# Reading an interface: a helical minibinder on an immunity protein

The starting design is an 85-residue, mostly helical minibinder. It sits against Immunity protein 50 of a polymorphic toxin system, from Actinomycetes; the sequence used may be one domain of that protein. Immunity proteins of this kind protect a cell from its own toxins.

Target sequence: MRYVDLDATIGEITGVISPTGYLNRLPSFVEHLPDGARAFATDAEHYDFYGKRCVKDLTLEVVRFGEPNSGEIELRFRHNCWKHEEDLHIRYMGVSGFDVDAPGGPDWRNLADVILDEVLPNETGCTHEIAFRPGTLTVTCRDLTATWVEADCPEKPRPS

Starting design: LNKYDEELIDILWKYRKKVKDQKAKHLFYLQKLAVKYADDPYEEVEEIYNYYIKEELKDLSEEDKKLLEEFKKEFLEHKEWVKSQ

This is the structural model for those sequences.
């Protein structure tokens, strides 16, 4: 993360997850974000930790690669019933980089909860960095489209 | 998780579904985490409630205030029931 702080200090409290540095810088580069990435990054709920459309606490369920050399990747995130009401589907287009940095190897299903994310412009599109508890996933692409999709709760209340 | 923990989670879920304020929904999420991970879930659930009522939930609708008071009563009854077993 360049501006999102995953280990901020507020008073004497350390290890705080803070999007404040990113949100303060976003106006300076928002016009350089491609359209889908801009809509996703500027959504008022994106960094609202109390909101139902914040990426924090989602879990990655599906990584889908498009046709060979299509430059398309889709990520599908299952929601946390106690926070969200919708799953998140992100389609990346014109993908030129897809990097996973996870200690202990590339176990996609054990990336655990999303901590937070950061979208930054570059010369040909954007990067999307997604921090998980054990590691990070970074996509370099021309643009992305994020869609929240109604879904039933993955956790059902247990009968007593 | 034991039977009583699962019953507490069901109470938390019930009230999470009823309240409309997003911070109030988040309160129940933190309490659910306390049931799963805290050394003393019942104490932690109560501490989280008291903190949120005092510090975070200041502009609640009258409906949500009533629901949180109902939750508090049901939680304390459940806590006392568990202690008596």

Helices 1 and 2 of the binder carry the contact. On helix 1, I9, L12 and W13 lie against the target's W82, W13 also meets the target's C81, and R16 packs on W82 while hydrogen bonding to the backbone of C81 and W82. On helix 2, K23 and H26 rest on the target's Y50. Y29 reaches D57, N80 and W82, with a hydrogen bond to N80, and K32 covers W82 and forms a salt bridge with E155. Most of this target surface is loop.

Poses and effects alike come from a structure prediction model's scoring of the interface, and no experiment has confirmed any of them. Each variant below is compared with the parent, the best design up to that point.

## 1. Q22R

Q22 is on helix 2 of the binder. What does a longer, positively charged side chain do here?

Predicted binding is essentially unchanged, and the parent stays. Q22 only grazes the target's Y50 and K52. R22 packs on Y50 and forms a salt bridge with the target's D48, a natural partner for its positive charge. The new contacts look favorable, yet they bring no predicted gain.

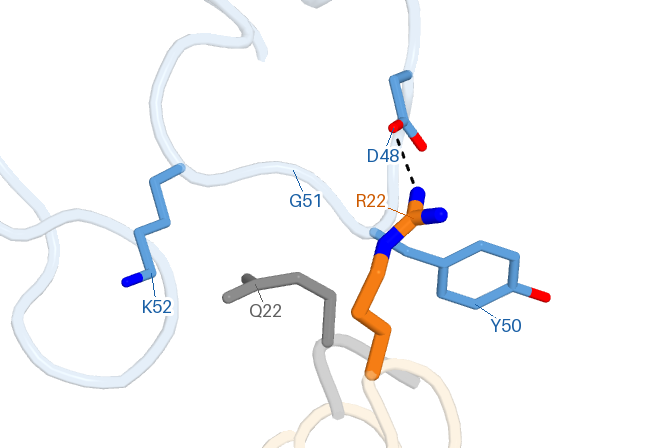
Close-up of Q22R, with the old side chain in gray, the new one in orange, and target residues D48, Y50, G51 and K52 in blue. These views use one predicted model apiece and draw its polar contacts as dashes; the description keeps to bonds found in a majority of the models.

## 2. R16Y

R16 is on helix 1. Can an aromatic ring take the place of its long, charged side chain?

The model says no: predicted binding is weaker, and the parent is kept. R16 lies on the target's W82 and hydrogen bonds to the backbone of C81 and W82. With Y16 the model settles on no reliable placement, so there are no new contacts to read. Losing the positive charge and reach of arginine may be part of the cause.

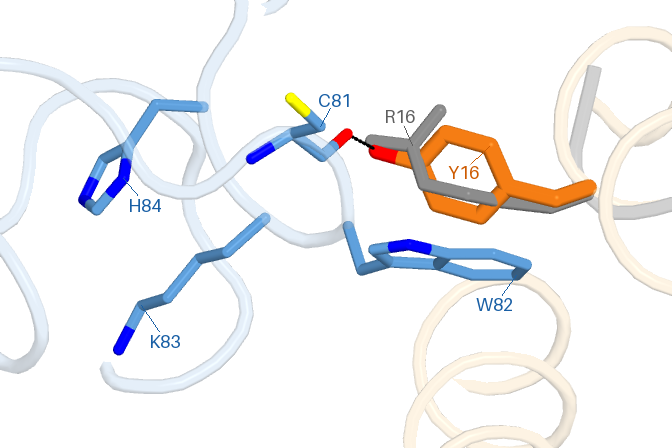
Close-up of R16Y, with target residues C81, W82, K83 and H84.

## 3. L12W

L12 is one turn before R16 on helix 1. Does a much larger aromatic side chain help at this spot?

Predicted binding is much weaker, so the parent carries on. L12 packs on the target's W82, a contact between two nonpolar side chains. W12 is nonpolar too, but the predicted complex loses its definition. The likeliest reason is size: tryptophan is far bulkier than leucine.

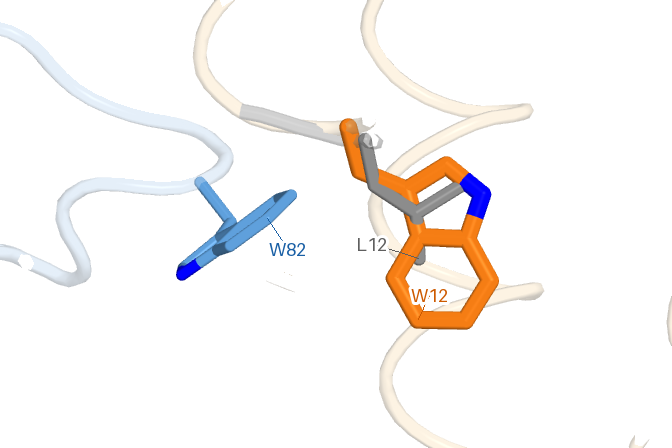
Close-up of L12W, the variant laid onto the earlier design's pose, with target residue W82.

## 4. K23Y

K23 is near the start of helix 2. What follows if this lysine becomes a tyrosine?

This replacement leaves predicted binding much weaker, and the parent does not change. K23 packs on the target's Y50. A tyrosine could in principle stack there, but the model finds no dependable pose for Y23. The contacts therefore cannot say why it fails.

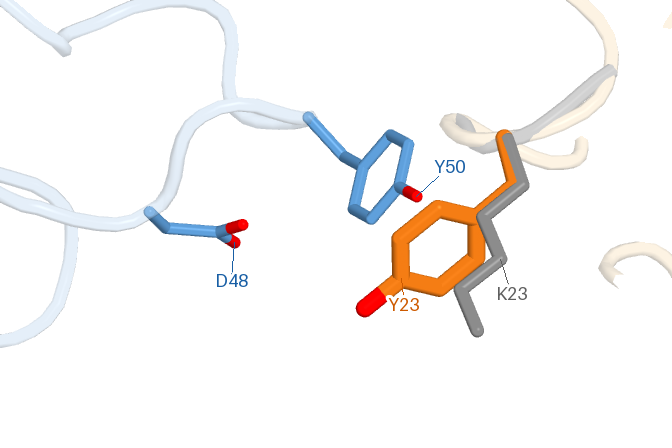
Close-up of K23Y, the variant laid onto the earlier design's pose, with target residues D48 and Y50.

## 5. K32A

K32 is on helix 2, and its side chain is long and charged. What happens when it is cut back to a single methyl group?

Predicted binding is stronger, and this variant becomes the new parent. The salt bridge from K32 to the target's E155 is gone, but A32 still packs on W82 and now meets P159 as well. Elsewhere, the binder's I9 gains contact with the target's R158 and P159, and D10 gains a salt bridge with K156. A small, nonpolar side chain probably suits the surface of W82 and P159, and these wider gains may matter as much as the local one.

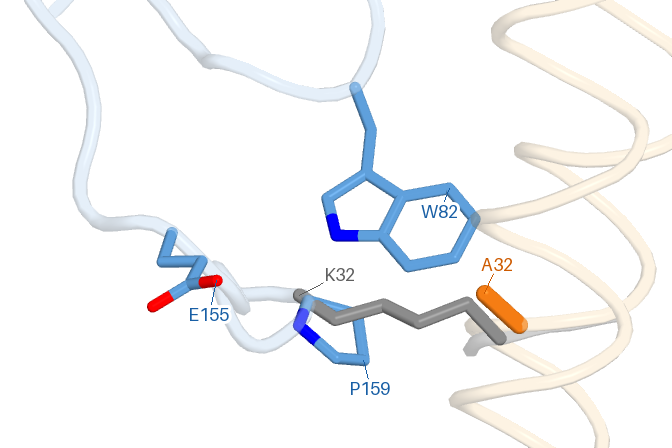
Close-up of K32A, with target residues W82, E155 and P159.

## 6. A32P

Position 32 now holds alanine, in the middle of a helix. Would proline, also compact and nonpolar, do as well?

It does not: predicted binding is much weaker, and the parent stands. A32 packs on the target's W82 and P159, whereas P32 yields no pose the model trusts. Proline is known to disrupt helices, which is a plausible reason here.

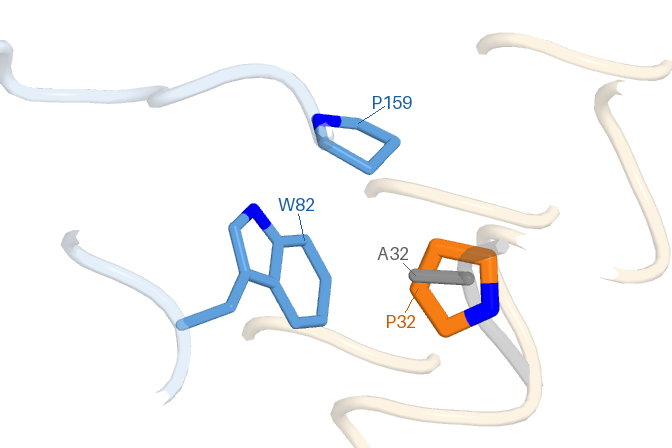
Close-up of A32P, the variant laid onto the earlier design's pose, with target residues W82 and P159.

## 7. K23R

Back at position 23 on helix 2, the positive charge can be kept by using arginine. Is that enough?

Predicted binding is much weaker, and the parent remains. K23 packs on the target's Y50. In the variant the binder docks differently, and R23 instead lies against the target's T20 and L23 and hydrogen bonds to N24. Since the charge is preserved, charge alone cannot account for what lysine does here. The contacts show that the binder has moved, but not why.

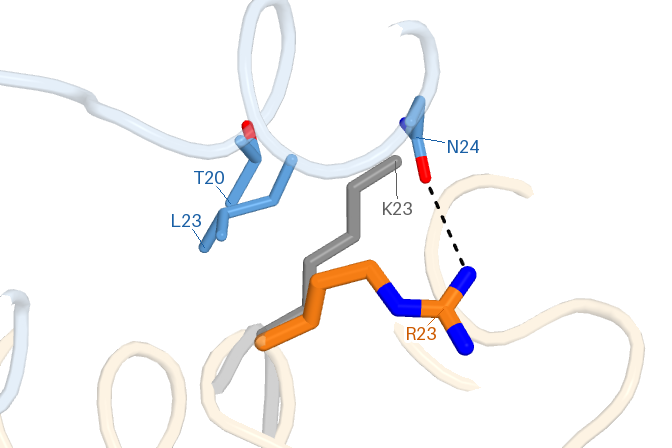
Close-up of K23R, the old binder laid onto the new pose, with target residues T20, L23 and N24.

## 8. A32Y

Position 32 faces an aromatic residue of the target. Does a tyrosine improve on alanine?

Predicted binding is weaker, and the parent is retained. Y32 keeps the contact with the target's W82 and adds a hydrogen bond to E155, but gives up P159. Other losses follow: I9 no longer reaches P159, D10 loses its salt bridge with K156, and W13 loses a hydrogen bond to the backbone of E155. Perhaps the larger side chain is too bulky for the close fit that alanine allows.

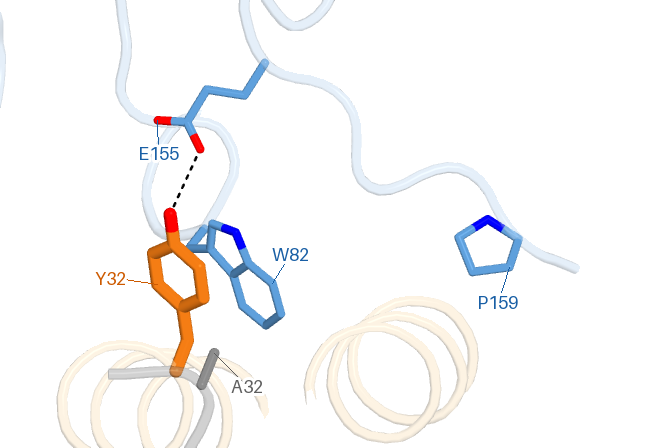
Close-up of A32Y, with target residues W82, E155 and P159.

## 9. A32D

What if position 32 takes a small side chain with a negative charge?

The result is much weaker predicted binding, with no change of parent. A32 packs on the target's W82 and P159. D32 has neither contact, and it hydrogen bonds to Y50 in a differently docked complex. A charged group is probably a poor match for the largely nonpolar surface that alanine covers.

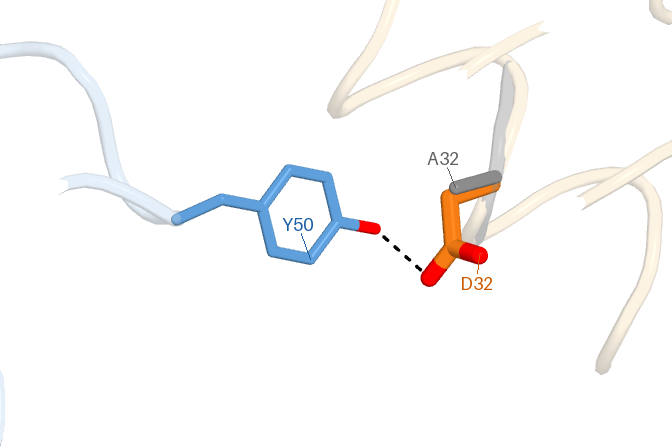
Close-up of A32D, the old binder laid onto the new pose, with target residue Y50.

## 10. L12M

Position 12 on helix 1 returns, this time with methionine, which is nonpolar like leucine but more flexible. How does it compare?

Predicted binding is stronger, and the variant is the new parent. Both L12 and M12 pack on the target's W82, so the direct contact hardly tells them apart. Elsewhere, the binder's L33 gains contact with P159, while E56 loses a hydrogen bond to Y50. Methionine may fit because it stays nonpolar without the bulk of a tryptophan.

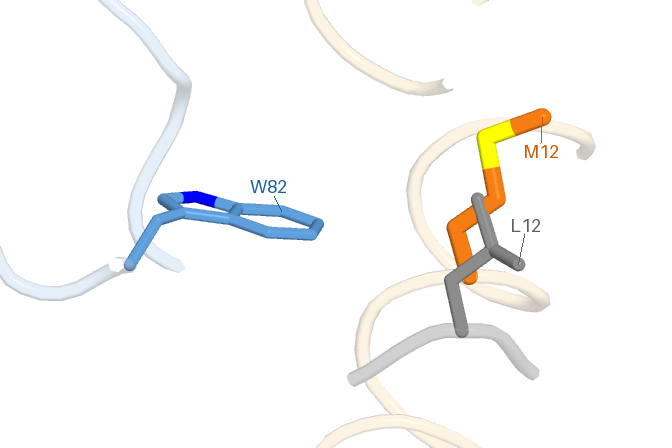
Close-up of L12M, with target residue W82.

## 11. A32D

The same replacement at position 32 can be repeated now that M12 is in place. Does the new background rescue it?

It does not. Predicted binding is weaker than the parent's, and the parent is unchanged. As before, D32 trades the target's W82 and P159 for a hydrogen bond to Y50, and the docking shifts. The same mismatch between a charge and a nonpolar surface is the likely explanation.

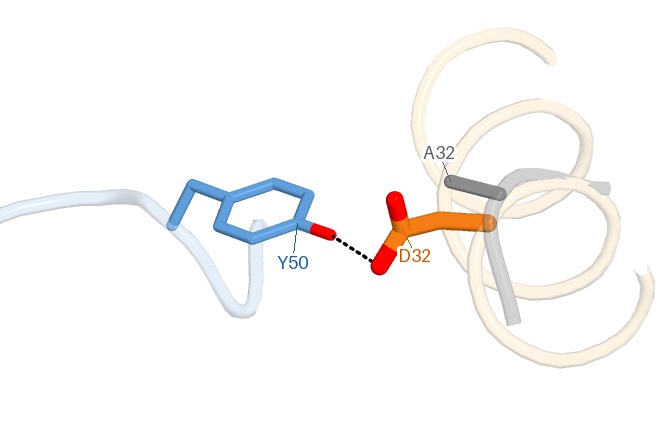
Close-up of A32D, the old binder laid onto the new pose, with target residue Y50.

## 12. L33K

L33 is the next residue along helix 2. Does it matter if this nonpolar side chain becomes a charged one?

Hardly at all: predicted binding stays about level, and the parent is kept. L33 packs on the target's P159, and K33 makes only marginal contact with it. Meanwhile the binder's Y37 picks up the target's S160, which may offset the loss.

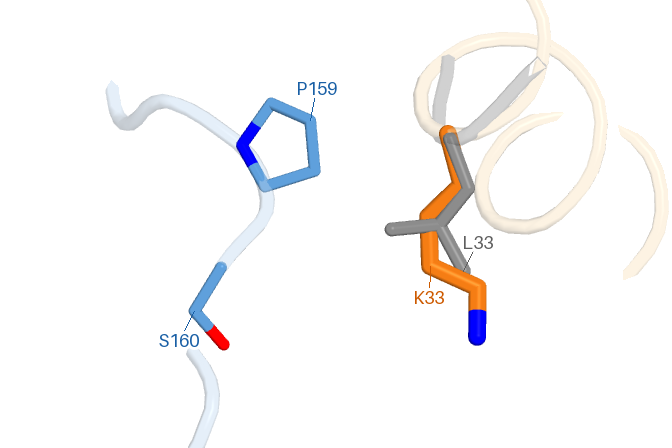
Close-up of L33K, with target residues P159 and S160.

## 13. D39E

D39 is in a loop of the binder. What does one extra carbon do, with the negative charge unchanged?

Predicted binding is about the same, and the parent holds its place. Neither D39 nor E39 has a lasting contact with the target. A conservative replacement away from the interface would be expected to have little effect.

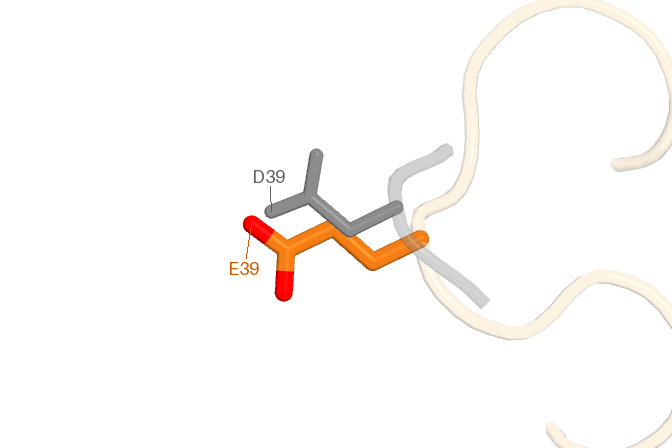
Close-up of D39E, with no target residue close enough to be drawn.

## 14. E56P

E56 is also in a loop. What happens when its charged side chain gives way to proline?

Predicted binding is stronger, making this the new parent. E56 only brushes the target's Y50, while P56 packs on it. The binder's H26 also gains a hydrogen bond to the backbone of F49, though D10 no longer packs on K156. A nonpolar side chain is probably a better neighbor for the aromatic Y50, and a loop can accept proline more readily than a helix can.

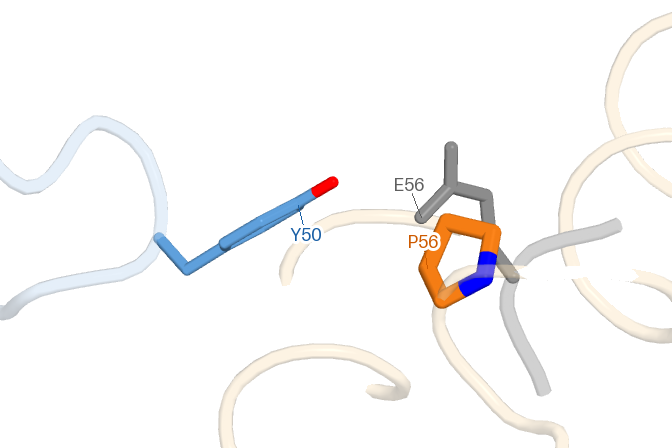
Close-up of E56P, with target residue Y50.

## 15. D5E

D5 is near the start of helix 1. Is lengthening this acidic side chain harmless?

Not according to the model, which gives weaker predicted binding, so the parent stays. Neither D5 nor E5 keeps a steady contact with the target. Farther off, I9 loses P159 and Y29 loses N80, while D10 gains packing on K156 and Y29 gains P159. These mixed shifts don't clearly explain the drop.

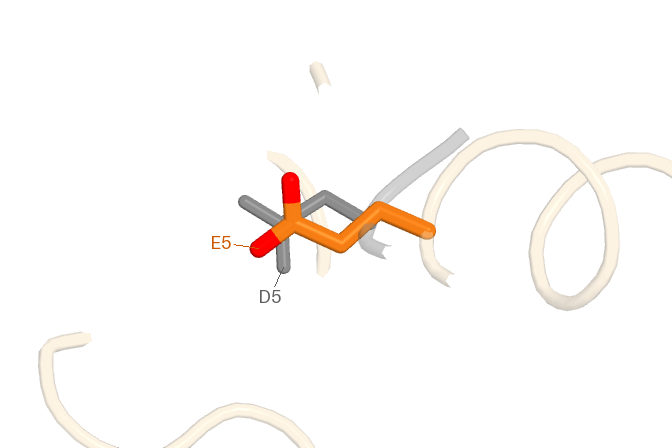
Close-up of D5E, with no target residue close enough to be drawn.

## 16. Q22W

Position 22 on helix 2 comes up once more. Can a large aromatic side chain make more of this spot?

Predicted binding is much weaker, and the parent is not replaced. Q22 lightly touches the target's Y50, K52 and K83, but the model cannot place W22 with confidence. Since the polar, charged R22 was tolerated, tryptophan's bulky, nonpolar character may be the problem.

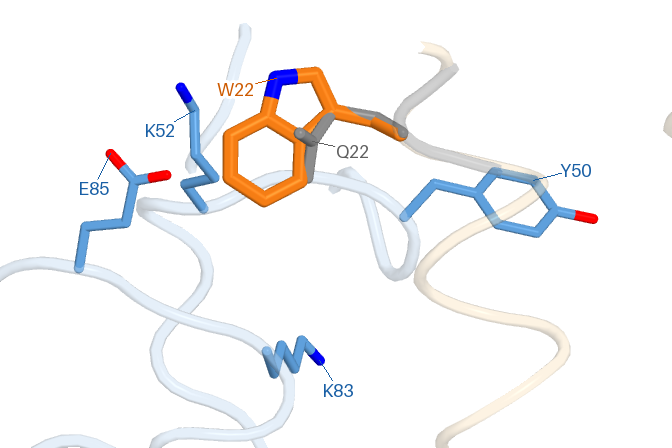
Close-up of Q22W, the variant laid onto the earlier design's pose, with target residues Y50, K52, K83 and E85.

## The best design and what this target wants

The best design carries K32A, L12M and E56P, and its predicted binding is much stronger than the starting design's.

Final design: LNKYDEELIDIMWKYRKKVKDQKAKHLFYLQALAVKYADDPYEEVEEIYNYYIKEPLKDLSEEDKKLLEEFKKEFLEHKEWVKSQ

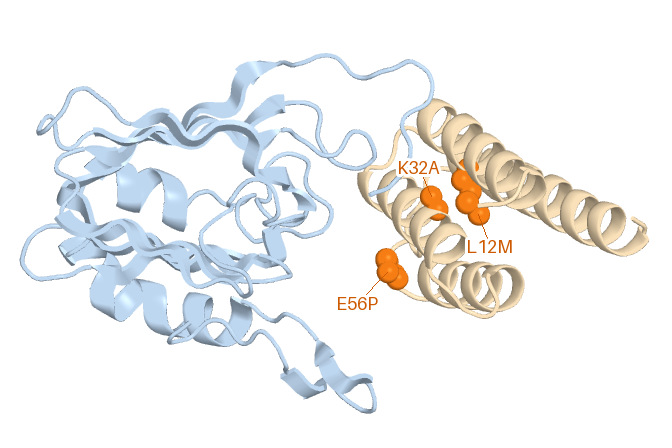
The whole final complex, with the target in pale blue, the binder in pale orange, and the side chains that differ from the start as orange spheres.

The predictions favor a binder that covers the target's W82 and P159 with nonpolar side chains. On helix 1, I9, M12 and W13 do this work. Position 12 wants a nonpolar side chain of moderate size, with methionine ahead of leucine and tryptophan best avoided. R16 also belongs here, packing on W82 and bonding to its backbone, and tyrosine is a poor substitute.

On helix 2, position 32 wants to be small and nonpolar. Alanine beats lysine there, while proline, tyrosine and aspartate all fall short of alanine. Its neighbor L33 touches P159 but tolerates lysine, so that contact seems less critical.

The target's Y50 is met by K23, H26, Y52 and P56. K23 is best left alone, since both tyrosine and arginine cost much predicted binding for reasons the contacts leave open. Proline suits position 56, in a loop. Position 22 accepts arginine without gain but not tryptophan.

Acidic side chains belong opposite the target's basic residues: E6 pairs with R158, and D10 with K156 and R158. Y29 hydrogen bonds to D57 and N80. Those three binder positions were never varied, so their value is inferred from contacts alone. Finally, D5E is a caution that a residue without steady contact can still matter, even though D39E changes little.